Student: Which surface of the target, a bacterial acylphosphatase, does this nanobody cover?

The target sequence: MNANAHVTIRIRGRVQGVLFRHAAKREAETLGITGFVRNESDGSVYIEAEGKRDALRTFTDWCRKGPMFARVDSVEIRNGTIKHFPDFRAS

The starting nanobody: QLQLVESGGGLVQAGGSMRLSCAASGSLKTIASGWHRQAPGKQRELVAAITGPSTLYDDSVKGRFTISRDNTKNTVYLQMNSLKVEDTAVYYCARGAMIRGEREMYWGQGTQVTVSS

Co-folded model of the target and the binder:
Amino acid sequence: MNANAHVTIRIRGRVQGVLFRHAAKREAETLGITGFVRNESDGSVYIEAEGKRDALRTFTDWCRKGPMFARVDSVEIRNGTIKHFPDFRAS
Amino acid sequence: QLQLVESGGGLVQAGGSMRLSCAASGSLKTIASGWHRQAPGKQRELVAAITGPSTLYDDSVKGRFTISRDNTKNTVYLQMNSLKVEDTAVYYCARGAMIRGEREMYWGQGTQVTVSS
């Protein structure tokens, strides 16, 4: 039995206007991760992700690089409380 | 080295269609191609990308723009349909490659697309 975990992820750099949210949704769906991604007014990308611990590790490793046209300068990851997201949404 | 030559831009009426082309010369293998646009006073933003068989689109162009690739001509296209005045911008093609573990990006000169009402 695999227990789900929840992480929050904040990604800084040249990460908006590079289809980060669309790429993150595709990556999350491939890994069976639920949650959401959005652009923040401070230029960062914010993600809440839930899934198996191995999948979350793979997903956060992907976030450190992002899609080809992004430049990721930093990734801040924190544990959070399970919210039971039904899918992964980009907004 | 990789040189990118864009073509196909110009003036078009709203509702019209236009196809942009981005031909590459050189032997460098690229792993991603994309079209960015920059409207006056705005930041350059990626609107369409193709990596292998996968495509991604900005919400503002999804359903209206189609990125495609012809590997025999080493050319990437952007088919733009149902054009709107807000699509007015300089469009840049870009190619991405991995060189010694680093991301390298190559840019075209840009081509103006002007959509008149």

Tutor: It covers two target loops, Gly17 to Leu19 and Gly66 to Ala70, along with helical His22, Ala23, Arg26 and Lys65, and Arg14 on a strand. Numbering is sequential along each chain, without an antibody scheme. All structures and outcomes here are computed, and none rests on an experiment.

Student: The binder's Ala49, in CDR2, only grazes target Leu19 and Phe69. With Ala49Leu as the sole replacement, does binding stay the same?

Tutor: No, it is predicted to increase. Leucine rests against Phe69, probably filling space beside the ring that alanine leaves empty. This variant becomes the parent sequence, on which new trials build.

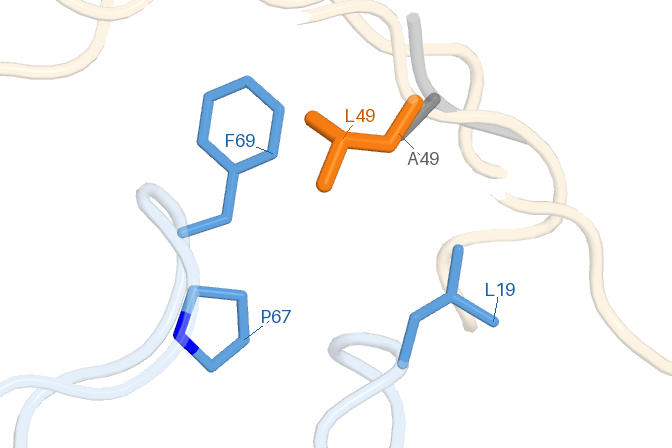
Ala49Leu near target Leu19, Pro67 and Phe69, with the old side chain gray, the new one orange and target residues blue. Only one of the repeated predictions is pictured each time, with dashes for its possible hydrogen bonds; some don't hold up in repeat predictions, and the text doesn't count them.

Student: The binder's Arg103, in CDR3, hydrogen-bonds to the target backbone from Lys65 through Met68 and at Ala70, and leans on Lys65 and Met68. What is the net effect of Arg103Leu?

Tutor: A large predicted loss in binding, with no reliable bound arrangement. Leucine's side chain cannot donate hydrogen bonds to backbone carbonyls, which likely explains it. Arg103 stays.

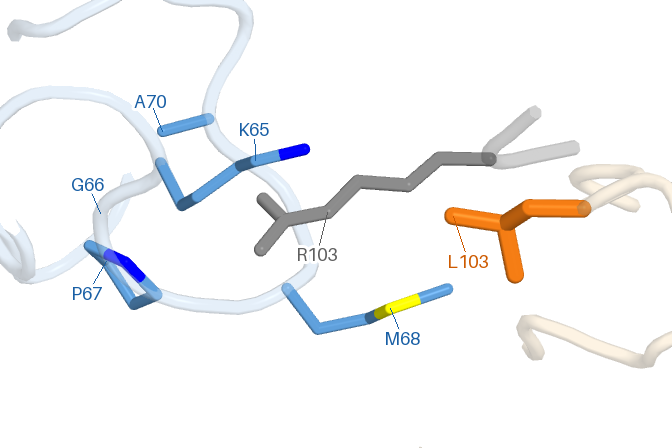
Arg103Leu overlaid on the parent's pose, with target Lys65 to Met68 and Ala70.

Student: Gly96 in CDR3 scarcely reaches target Met68 and Phe69. Does Gly96Val lose affinity?

Tutor: No, it gains predicted affinity and is carried forward. Valine nestles against both residues, plausibly burying more of their nonpolar surface. Elsewhere, binder Leu56 and Asp58 pick up target Leu19, while Leu56 leaves target Arg26.

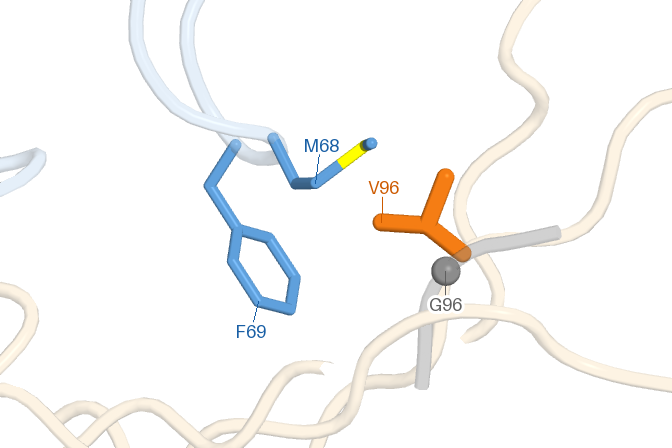
Gly96Val beside target Met68 and Phe69.

Student: Thr55 in CDR2 hydrogen-bonds through its backbone to target Arg26, and binder Val96 touches target Met68 and Phe69. Is Thr55Gln with Val96Pro a gain, a loss or neutral?

Tutor: A large predicted loss, without a dependable docking position. Proline may distort CDR3, but this trial cannot separate the replacements. Neither is kept.

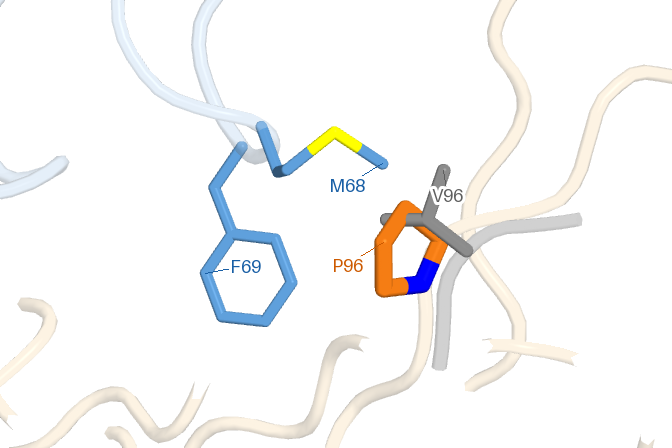
Val96Pro beside target Met68 and Phe69.

Student: Ala32 in CDR1 lies against target Met68. If Ala32Ile is the only difference from the parent sequence, is binding unchanged?

Tutor: No, predicted binding falls sharply, and the nanobody cannot be placed with confidence. A branched side chain may be too bulky here, so alanine remains.

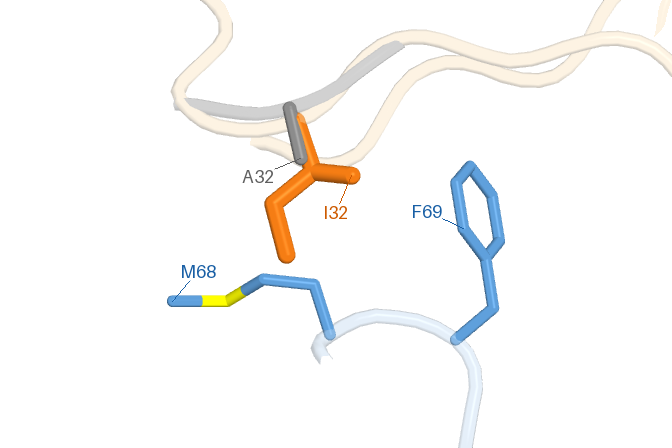
Ala32Ile overlaid on the parent's pose, with target Met68 and Phe69.

Student: Binder Arg103 still holds the target loop's backbone and touches its Met68. What does Arg103Ile do overall?

Tutor: It brings a heavy loss in modelled binding and is dropped. No credible complex emerges, presumably because isoleucine, like leucine, offers only hydrocarbon to a site suited to hydrogen-bond donors.

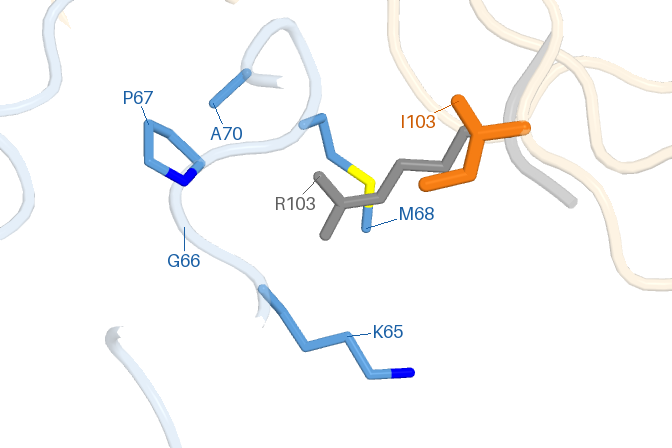
Arg103Ile overlaid on the parent's pose, with target Lys65 to Met68 and Ala70.

Student: Does Arg103Thr, replacing that same backbone-binding arginine, lose affinity?

Tutor: Yes, much of the predicted affinity goes, and the placement is uncertain. Threonine can donate a hydrogen bond but is probably too short to span the loop, so polarity alone seems insufficient. The parent sequence stands.

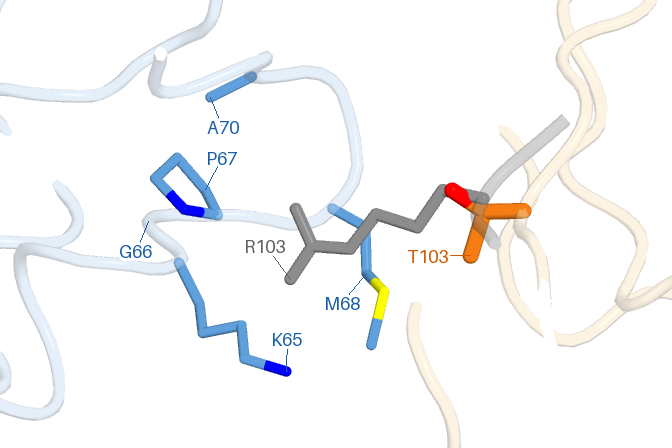
Arg103Thr overlaid on the parent's pose, with target Lys65 to Met68 and Ala70.

Student: In CDR2, Thr55 has its backbone bond to target Arg26, and Leu56 covers target Leu19, His22 and Ala23. How would you label Thr55Glu with Leu56His?

Tutor: A large computed loss, so both are discarded. There is no trustworthy structure to inspect. Polar histidine may suit that patch less than leucine, though the glutamate could also be responsible.

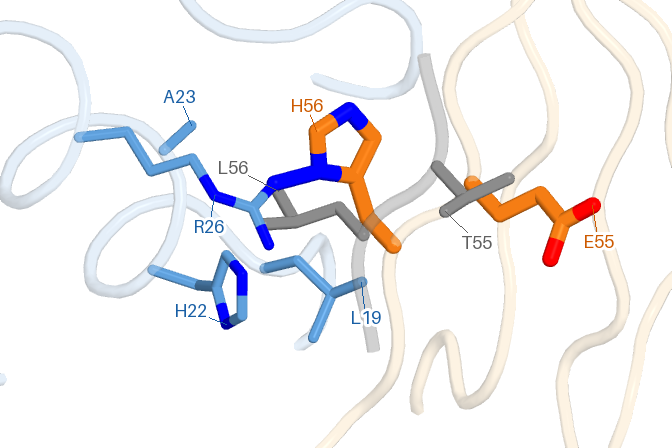
Thr55Glu and Leu56His with target Leu19, His22, Ala23 and Arg26.

Student: The parent sequence now carries Val96, with Arg103 still bonded to the target backbone. Does Arg103Leu leave binding the same in this setting?

Tutor: No, it is again expected to drop steeply, with no settled binding mode. The extra packing from valine apparently cannot make up for arginine's hydrogen bonds, and arginine is retained.

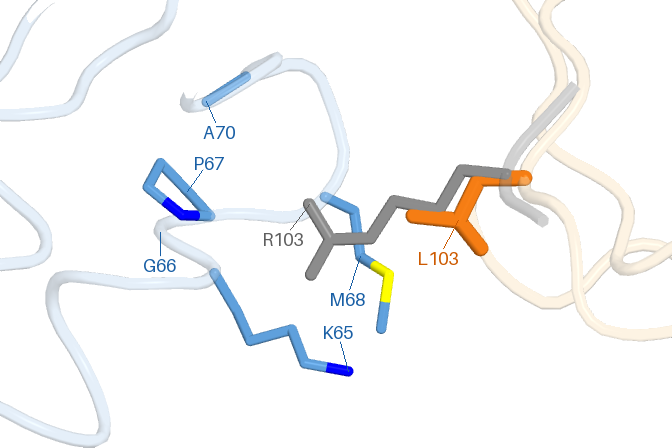
Arg103Leu overlaid on the parent's pose, with target Lys65 to Met68 and Ala70.

Student: Tyr57 in CDR2 brushes target Leu19 and His22, while binder Arg103 grips the loop backbone. What is the net effect of Tyr57His with Arg103Glu?

Tutor: A severe predicted loss, with no convincing complex, and neither is adopted. Negatively charged glutamate should be a poor partner for carbonyl oxygens. That fits the other Arg103 trials, although histidine's share is unknown.

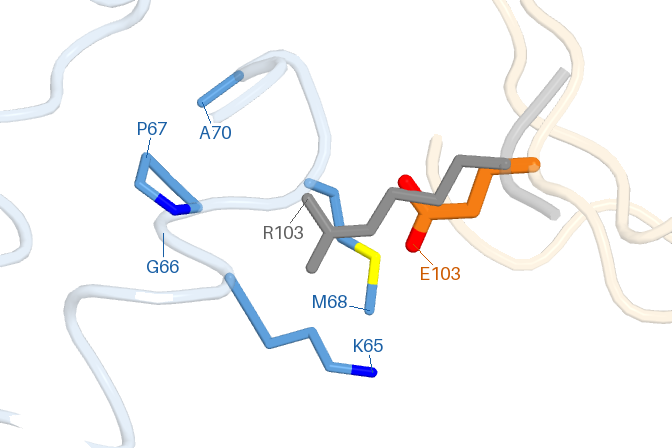
Arg103Glu overlaid on the parent's pose, with target Lys65 to Met68 and Ala70.

Student: Binder Ala32 contacts target Met68, and Ser54 in CDR2 just reaches target Arg26. Does Ala32Ser with Ser54Trp cost affinity?

Tutor: Yes, a great deal in the prediction, so the pair is set aside. Serine still meets Met68, and tryptophan only skims Arg26. Binder Leu56 shifts from target Leu19 to Arg26, and binder Arg103 loses its bond to target Ala70. These modest changes do not clearly explain so large a drop.

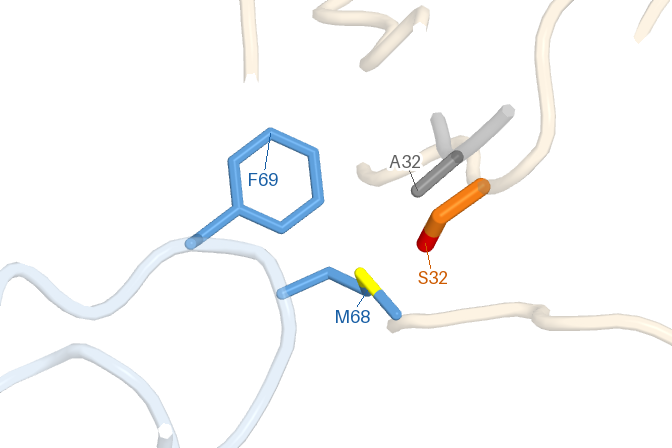
Ala32Ser beside target Met68 and Phe69.

Student: Binder Val96 sits against target Met68 and Phe69. Is Val96Tyr a gain, a loss or neutral?

Tutor: A large predicted loss, leaving the bound geometry unresolved. Since valine beats both glycine and tyrosine, the space probably fits a modest nonpolar group but not a large ring. Valine stays.

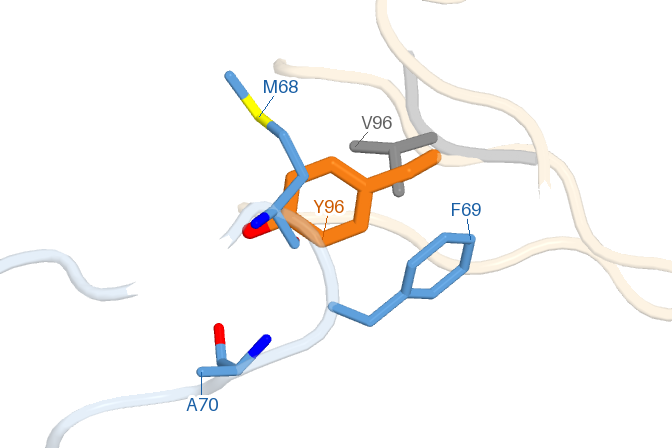
Val96Tyr overlaid on the parent's pose, with target Met68, Phe69 and Ala70.

Student: In CDR2, Tyr57 lightly touches target Leu19 and His22, and Asp58 rests on Leu19. With Tyr57Phe and Asp58Ser, does binding remain the same?

Tutor: Yes, predicted binding is about the same, and the parent sequence is unchanged. Both new residues merely graze Leu19 and His22. Binder Leu56 trades target Leu19 for Arg26, while binder Arg103 gains packing against target Lys65 and loses its bond to Met68. The tyrosine hydroxyl and aspartate charge seem dispensable, at least together.

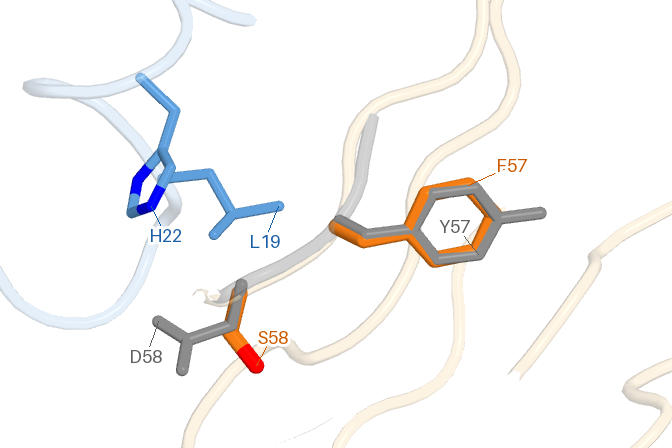
Tyr57Phe and Asp58Ser with target Leu19 and His22.

Student: Thr51 in CDR2 presses against target Met68. What is the net result of Thr51Ser?

Tutor: A loss in predicted binding, so it is not kept. Serine hardly reaches Met68, suggesting that threonine's methyl group supplies useful packing.

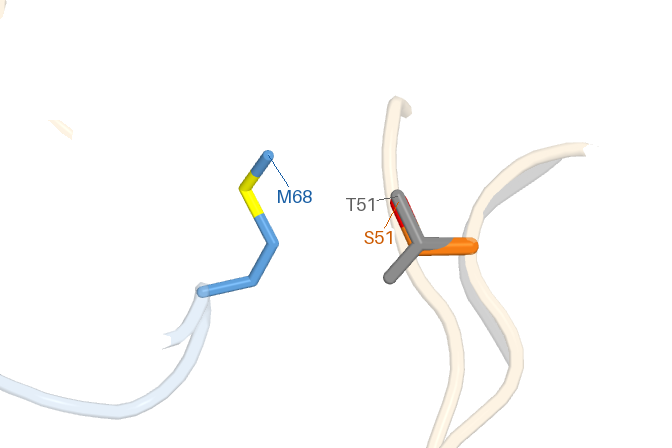
Thr51Ser beside target Met68.

Student: Binder Thr51 touches target Met68, and Met105 in CDR3 touches target Phe69. Does Thr51Trp with Met105Ile lose affinity?

Tutor: No, predicted affinity rises greatly, and both enter the parent sequence. Tryptophan lies against Met68 and isoleucine against Phe69. Binder Arg103 adds packing against target Lys65 but gives up its bond to Met68. The broad ring and the less flexible isoleucine may fit these nonpolar partners better, though neither can be credited alone.

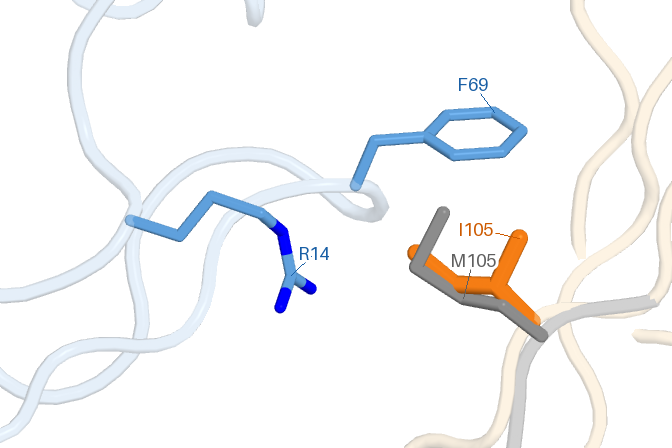
Met105Ile with target Arg14 and Phe69.

Student: In this parent sequence, Ser54 hydrogen-bonds to target Arg26. How would you label Ser54Ile?

Tutor: A predicted loss, so serine remains. Isoleucine touches Arg26 without bonding to it. Binder Thr55 also loses its backbone bond there, and binder Leu56 loses its packing against target Leu19 and His22. A bulky nonpolar group probably unsettles this stretch of CDR2.

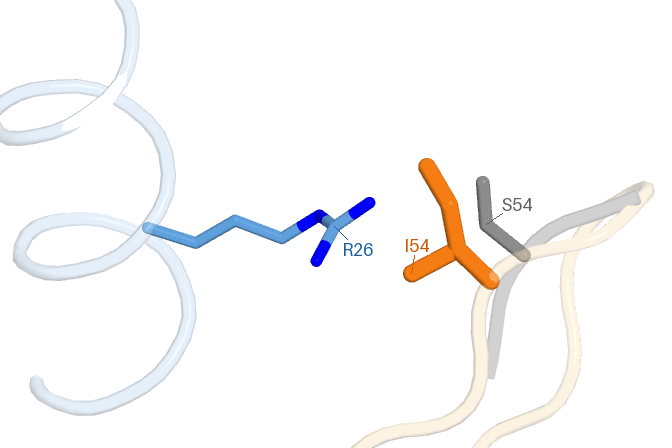
Ser54Ile beside target Arg26.

Student: Which design ranks highest overall?

Tutor: The one carrying Ala49Leu, Thr51Trp, Gly96Val and Met105Ile. Its predicted binding is far better than the start's, and its interface is modelled with confidence.

Its sequence: QLQLVESGGGLVQAGGSMRLSCAASGSLKTIASGWHRQAPGKQRELVALIWGPSTLYDDSVKGRFTISRDNTKNTVYLQMNSLKVEDTAVYYCARVAMIRGEREIYWGQGTQVTVSS

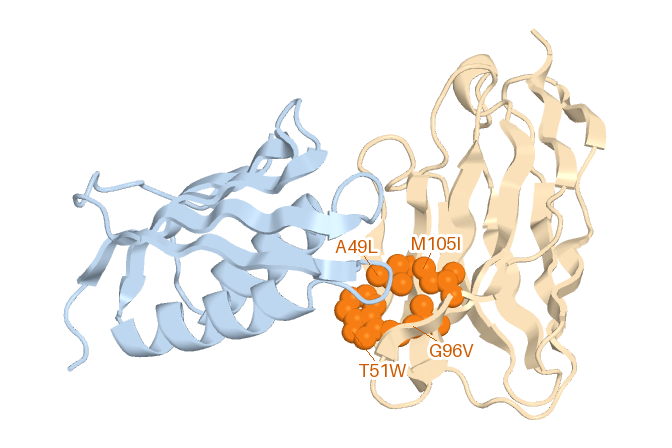
The whole complex, with the target pale blue, the binder pale orange and side chains that differ from the start as orange spheres.

Student: What does this target want from a binder?

Tutor: The predictions favor close nonpolar packing around target Met68 and Phe69. Binder Ile31, Ala32 and Trp51 cover the methionine, while His36, Leu46, Leu49, Ala94, Val96 and Ile105 surround the phenylalanine. Trp51 and Ile105 are supported only as a pair.

They also favor arginine at binder position 103, a long hydrogen-bond donor for the target's loop backbone. Along the target helix, they favor keeping the binder's small, polar Ser54 and probably its nonpolar Leu56, while positions 57 and 58 tolerate some change. They argue against replacing Arg103, shrinking position 51, adding bulk at 32 or 54, or putting a large ring at 96.